Designing a minibinder against a DUF2017 family protein

The target is a DUF2017 family protein from Actinomycetota, possibly a single domain of it.

Target sequence: MTARFHTRRDRGLEITLSPAEVELLRSLPEELRALYESPRGTDAAHARLFPPAYFDPVEREAEQEWQAAIHPELLRQRLEALDALTRTLDGVEERRGRMKVILTAEQVDAWLAVLNDARLTLGVRLNITEDFEPVALDPANEEAAAYAAYAWLTYLEDEMVQALIGETF

Starting binder sequence: SRERMVRALRRVIEALEEVFSTGDKEVAKRGIEIAIDAAYEYGRLLDPDYSKVNAKLAVYLMLVDPEPFEAFKAEYERVKRQ

Predicted starting complex, target first:
């Protein structure tokens, strides 16, 4: 477990992954980009990632002004994080069935942002709550594969954050 | 409940301010744990699907970047005014 996550100087991180785990990560950018660029109001996952600033219907104009002023920057930041994750995965080489990913602090931040969005998106798709209890899943079941991906993304994000918190303090 | 929200937000802020000011590693570790638990309590009050991983991420970002922490303090002031 600890052998998979090694902190580096200046909040960098070294992660050892299997080819299957890298393949899962490589599958995220195209799906998330489509979601990020989708029209507001067409997808519950989009709303989860880009929640409104003003909830009350009488504040509709304030909400529209907020969205026009802020959303383009939020979208840009997410697209930049996707590009950064893609680039870090393009350079990964397999050695003895393991793939080592070396991340700078900026790349760590990009990975955490993307992983969190991916996990939240799957949570919406699967209607998962915090009290969700994983069950034994048949790998051939399409929904089962999504649950496994959700669990693994949760594990990866948690391990990354835990390693970084432990190194910093 | 609003009182619980205000208390949870305040507890996060106070714990992290102690983390930033202390030179004692054990005090900082306890402060981080307190901040995570309080952030989790706050997040669950707003979103029953909020997870412990979300709380850990939020605290980590506040530890390493001033902008998230300033945003969190602004949220506290907003909720307190209601």
């Amino acid at each position: 477990m600890t052998a998979r996550f090694h902190t580096r100087r200046d909040r960098g991180l070294e992660i050892t992954l299997s080819p299957a785990e890298v393949e899962l990560l490589r599958s995220l950018p195209e799906e998330l980009r489509a979601l990020y660029e989708s029209p507001r109001g067409t997808d519950a996952a989009h709303a989860r990632l880009f929640p409104p600033a003003y909830f009350d219907p009488v504040e509709r104009e304030a909400e529209q002004e907020w969205q026009a002023a802020i959303h383009p920057e939020l979208l840009r930041q997410r697209l930049e994080a996707l590009d950064a994750l893609t680039r870090t995965l393009d350079g990964v080489e397999e050695r003895r069935g393991r793939m080592k990913v070396i991340l700078t602090a900026e790349q760590v931040d990009a990975w955490l942002a993307v992983l969190n969005d991916a996990r939240l998106t799957l949570g919406v798709r699967l209607n998962i709550t915090e009290d969700f209890e994983p069950v034994a899943l048949d790998p051939a079941n399409e929904e089962a594969a999504a649950y496994a991906a959700y669990a693994w993304l949760t594990y990866l994000e948690d391990e990354m954050v835990q390693a970084l918190i432990g190194e910093t303090f | 409940s609003r009182e619980r929200m205000v208390r949870a937000l305040r507890r996060v802020i106070e714990a992290l301010e102690e983390v930033f000011s202390t030179g004692d590693k054990e005090v900082a570790k306890r402060g981080i744990e307190i901040a995570i638990d309080a952030a989790y309590e706050y997040g669950r009050l707003l979103d029953p699907d909020y997870s412990k991983v979300n709380a850990k991420l939020a605290v980590y970002l506040m530890l390493v970047d001033p902008e998230p922490f300033e945003a969190f303090k602004a949220e506290y002031e907003r909720v307190k005014r209601q």

Every structure and outcome here comes from computer prediction, not laboratory measurement.

Round 1. What does L63Y do in the binder's third helix? Result: it ranks worse, so the starting sequence remains the working design. L63 rests against the target's F169. The tyrosine variant cannot be placed reliably on the target, leaving no contacts to explain the drop.

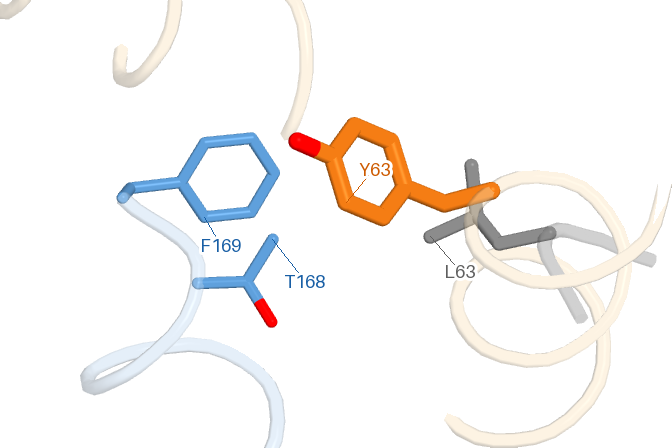
L63Y near target T168 and F169, with the old side chain gray, the new one orange and target residues blue. The close-ups each come from a single predicted structure, whose polar contacts are dashed; the text follows the consensus of the predictions, so the two can differ.

Round 2. What about D47Y, in the loop after the binder's second helix? Result: computed binding rises sharply, and this becomes the working design. Aspartate forms a salt bridge with target R48. Tyrosine lies against that arginine instead, while binder D49 takes over the bridge. Combining aromatic packing with charge pairing probably outweighs the lost contact between binder Y40 and target E130.

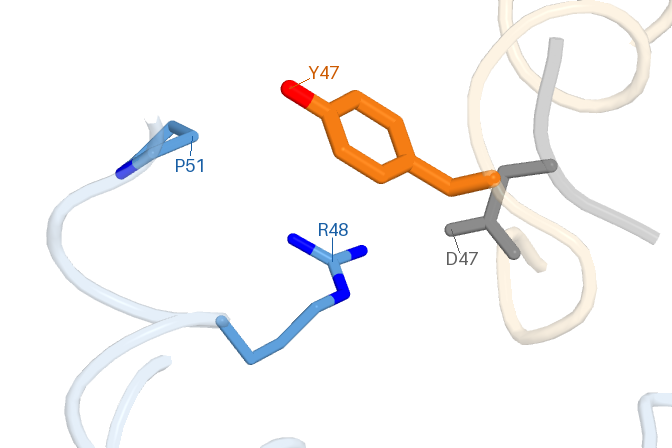
D47Y beside target R48 and P51.

Round 3. How does A58E/L61Q/V64K fare in helix 3? Result: it ranks about the same and is not kept. Binder positions 58 and 61 make no lasting target contact, before or after. K64 still touches target R11 and adds a salt bridge to target D109, but repulsion from R11 may cancel that gain.

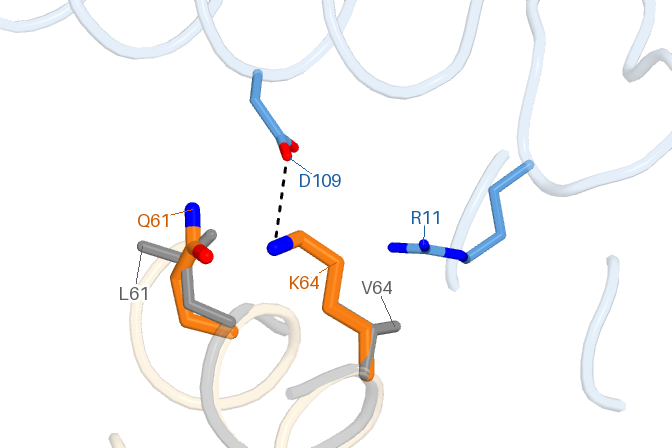
V64K and L61Q, with target R11 and D109.

Round 4. What happens with A28K/L61Q/D65S? Result: it ranks better, and all three replacements enter the working design. In helix 2, K28 reaches target F169, which alanine does not, while binder V19 loses touch with it. Binder positions 61 and 65 stay off the interface. No single replacement can be given the credit.

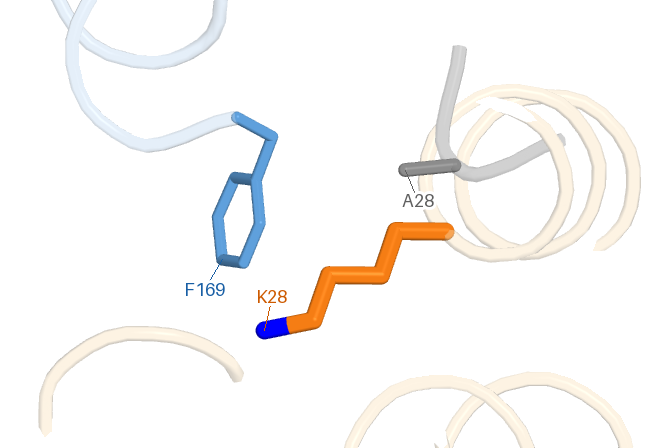
A28K beside target F169.

Round 5. Does A58L, in helix 3, change anything? Result: computed binding falls steeply, so alanine stays. A58 has no consistent target contact, and the variant's position on the target is uncertain. Leucine might disturb the binder's own packing, but the contacts cannot tell us.

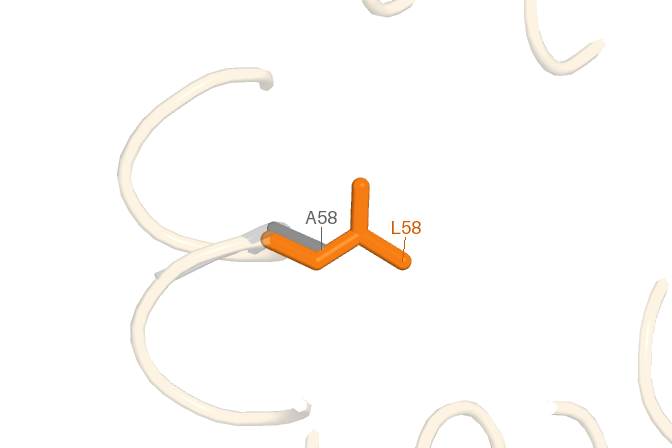
A58L overlaid on the earlier design's pose, with no target residue near enough to draw.

Round 6. How does D49M/N54Y/L57K, spanning the loop and helix 3, compare? Result: it ranks far worse and is dropped. M49 trades the salt bridge with target R48 for contact with G123 and I128. Y54 lies against target N116 and L120 instead of hydrogen bonding to R119, and K57 lacks leucine's contact with target V161. Binder Y60 also loses its hydrogen bond to target R11. Both lost polar pairing and a charge at a hydrophobic site may contribute.

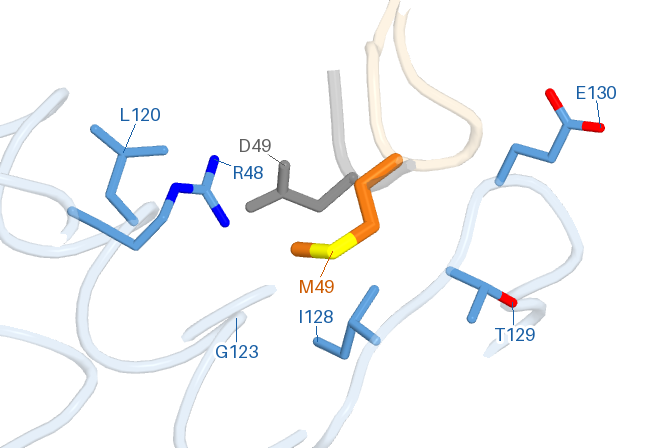
D49M with target R48, G123, I128 and their neighbors.

Round 7. What comes of P48D/L57Y/Q82N? Result: computed binding hardly moves, and the working design stands. Y57 preserves leucine's contacts with target L112, N116 and V161 and hydrogen bonds to the backbone of A113. However, D48 only grazes target T129, where proline packs, and binder V53 leaves target R119. The terminal N82 loses a faint contact with target E59. Gains and losses may balance.

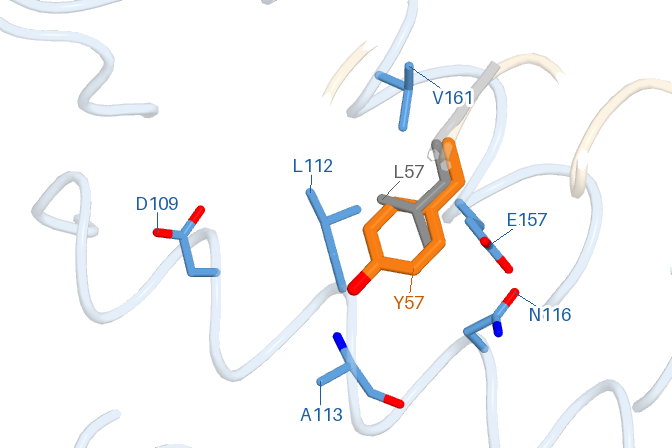
L57Y among target residues including L112, A113, N116 and V161.

Round 8. What does V64K do alone? Result: it ranks worse, so valine stays. Lysine again pairs with target D109, but now stops packing against R11. Binder Y60 loses its hydrogen bond to that arginine, and binder K28 leaves target F169. Together with round 3, this suggests the new salt bridge brings no net benefit so near a positive charge.

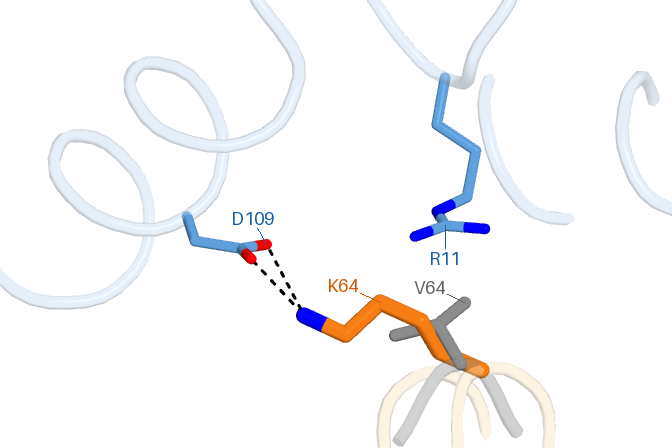
V64K with target R11 and D109.

Round 9. How does the loop respond to Y47I/P48N/S51R? Result: computed binding drops a long way, and none is kept. Packing against target R48 and T129 fades to glancing contact, as does serine's hydrogen bond to target R119. Several contacts outside the loop also shift. Binder R51 may repel R119, though its effect is not isolated.

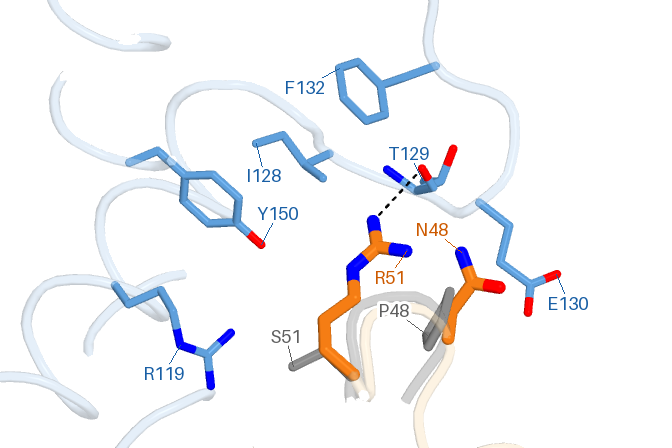
S51R and P48N near target R119, T129, E130 and Y150.

Round 10. And V53Q, early in helix 3? Result: it ranks far worse, leaving the working design unchanged. Valine sits against target R119, E157 and D158. Glutamine keeps the acidic neighbors but exchanges R119 for T154, hydrogen bonding to its backbone, while binder K56 loses a hydrogen bond to target Q162. The site seems to prefer a compact, nonpolar side chain.

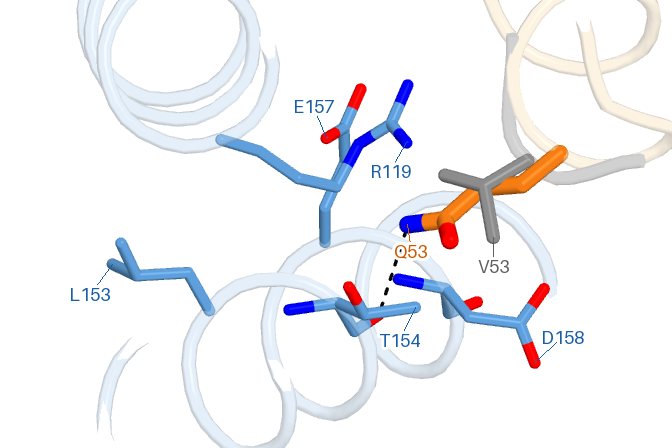
V53Q with target R119, T154, E157 and D158.

Round 11. What is the effect of L63F? Result: computed binding goes down, and leucine remains. Phenylalanine contacts target T168 instead of F169, and binder Y60 comes away from target V161, although binder N54 gains a hydrogen bond to target N116. With tyrosine also ranking worse, an aromatic ring may be too bulky here.

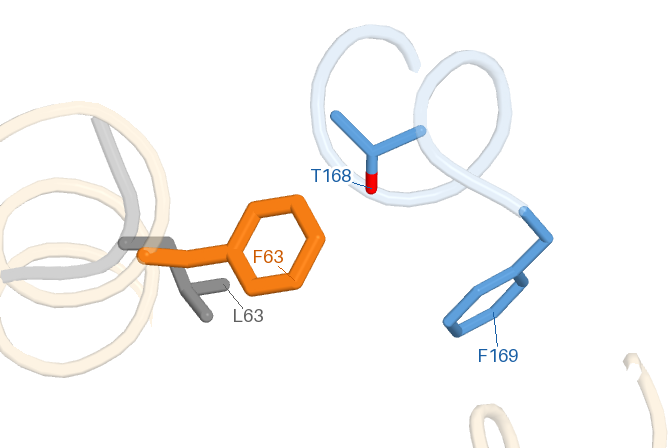
L63F beside target T168 and F169.

Round 12. Where does S51D, in the loop, rank? Result: it ranks better and joins the working design. Serine's hydrogen bond to target R119 becomes a salt bridge, and binder N54 switches its hydrogen bond from R119 to target N116. Matching the arginine's charge probably explains the gain, which comes even though binder K28 loses contact with target F169.

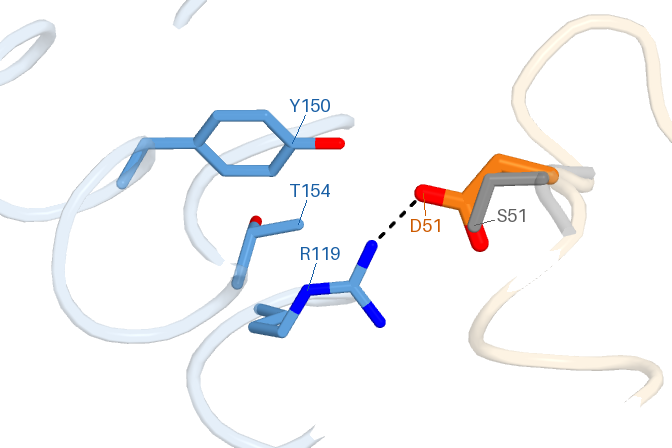
S51D with target R119, Y150 and T154.

Round 13. What follows from L46E/Y47A/D51A? Result: there is a large fall in computed binding, and the set is discarded. Binder position 46 is off the interface either way. A47 gives up the packing against target R48, and A51 cannot form a salt bridge with target R119. Binder R44, L57 and Y60 lose contacts too. Loosening the hold on both target arginines is a likely cause.

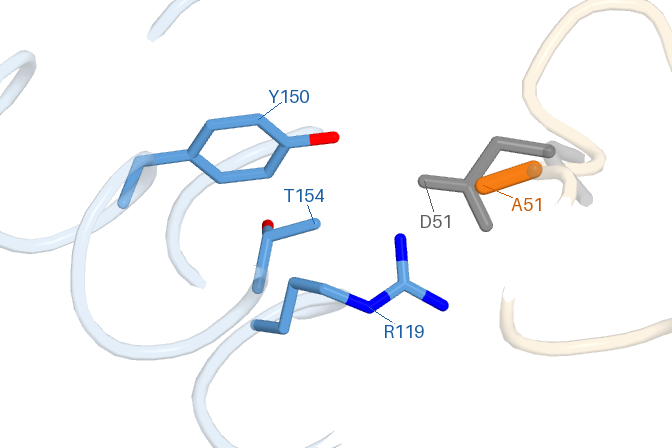
D51A with target R119, Y150 and T154.

Round 14. How does L46F/K56E/V64D do? Result: it ranks worse and is not carried forward. E56 replaces a salt bridge to target D158 with neighboring negative charges, though it hydrogen bonds to Q162. D64 pairs with target R11 but sits near the acidic D109, and binder Y60 loses its bond to R11. F46 finds no stable partner. Charge repulsion plausibly contributes.

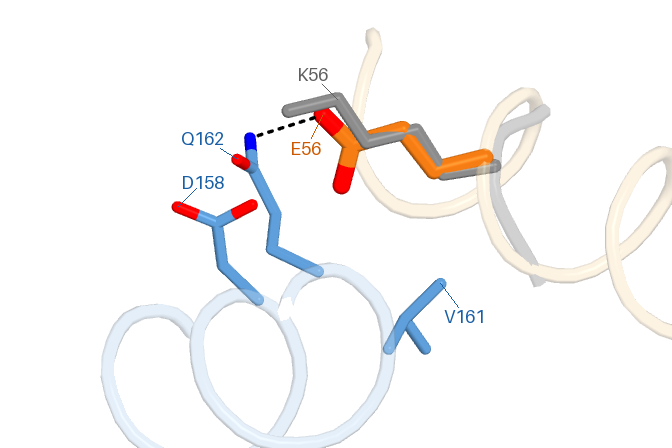
K56E near target D158, V161 and Q162.

Round 15. What does R44S do in helix 2? Result: the ranking is essentially level, and arginine is retained. R44 lies against target E130 and forms a salt bridge with it, while serine does neither. That pairing apparently adds little.

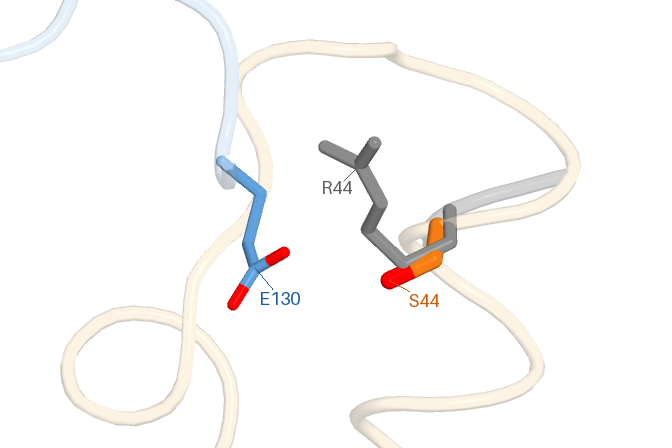
R44S with target E130.

Round 16. What about R44K? Result: computed binding is about the same, so the working design holds. Lysine keeps the positive charge but makes no lasting contact with target E130, again suggesting that the bridge is dispensable.

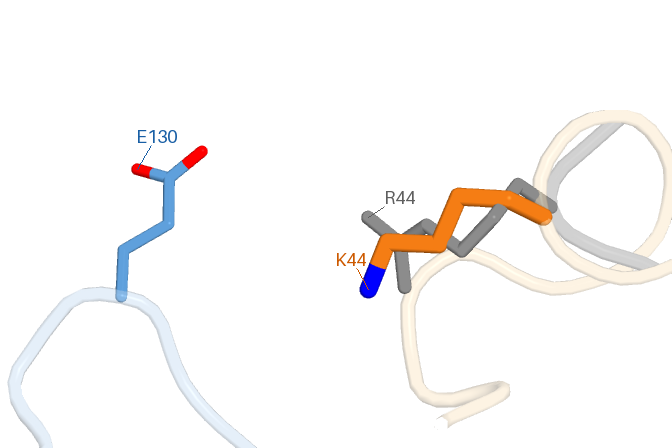
R44K with target E130.

Round 17. How does D49W play out in the loop? Result: it roughly ties with the working design and is not adopted. Tryptophan swaps the salt bridge to target R48 for packing against R48 and L120. Meanwhile, binder Y47 leaves R48 and binder L57 leaves target V161, so the new packing may only replace what is lost.

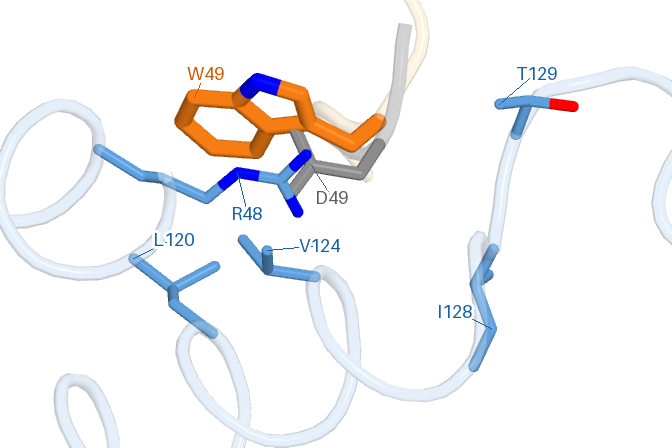
D49W with target R48, L120 and nearby residues.

The best design overall carries A28K/D47Y/S51D/L61Q/D65S. It ranks far better than the start, and its interface is predicted with confidence.

Final sequence: SRERMVRALRRVIEALEEVFSTGDKEVKKRGIEIAIDAAYEYGRLLYPDYDKVNAKLAVYQMLVSPEPFEAFKAEYERVKRQ

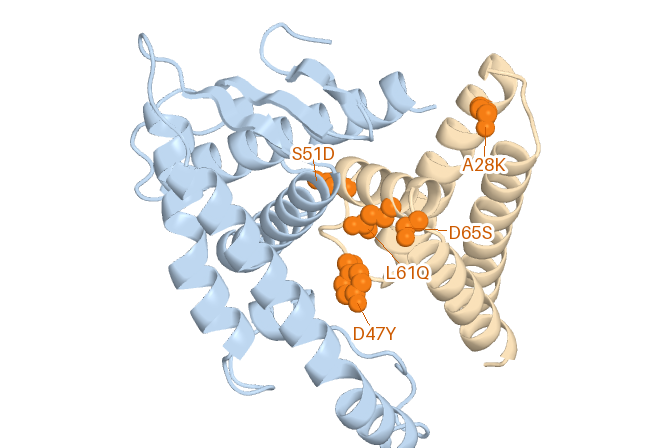
The final complex, with the target pale blue, the binder pale orange and side chains that differ from the start as orange spheres.

What does this target want from a binder? The predictions favor a loop that engages the target's arginines: aromatic Y47 against R48, and acidic D51 opposite R119. Binder position 49 can meet R48 with either aspartate or tryptophan.

Along binder helix 3, they favor compact V53 against target R119, E157 and D158, polar N54 by target N116, and positive K56 opposite target D158. Binder L57 and Y60 cover the target's hydrophobic patch of L112, V161, L164 and I165, with Y60 also hydrogen bonding to target R11. Nonpolar I32, L63 and V64 on the binder gather around target F169.

The predictions argue against glutamine at binder position 53, leucine at 58 and aromatic rings at 63. Charge at 64, between target R11 and D109, shows no benefit. Combined replacements also caution against a positive charge at 51 or a negative one at 56, whereas binder R44 can give up its salt bridge at little predicted cost.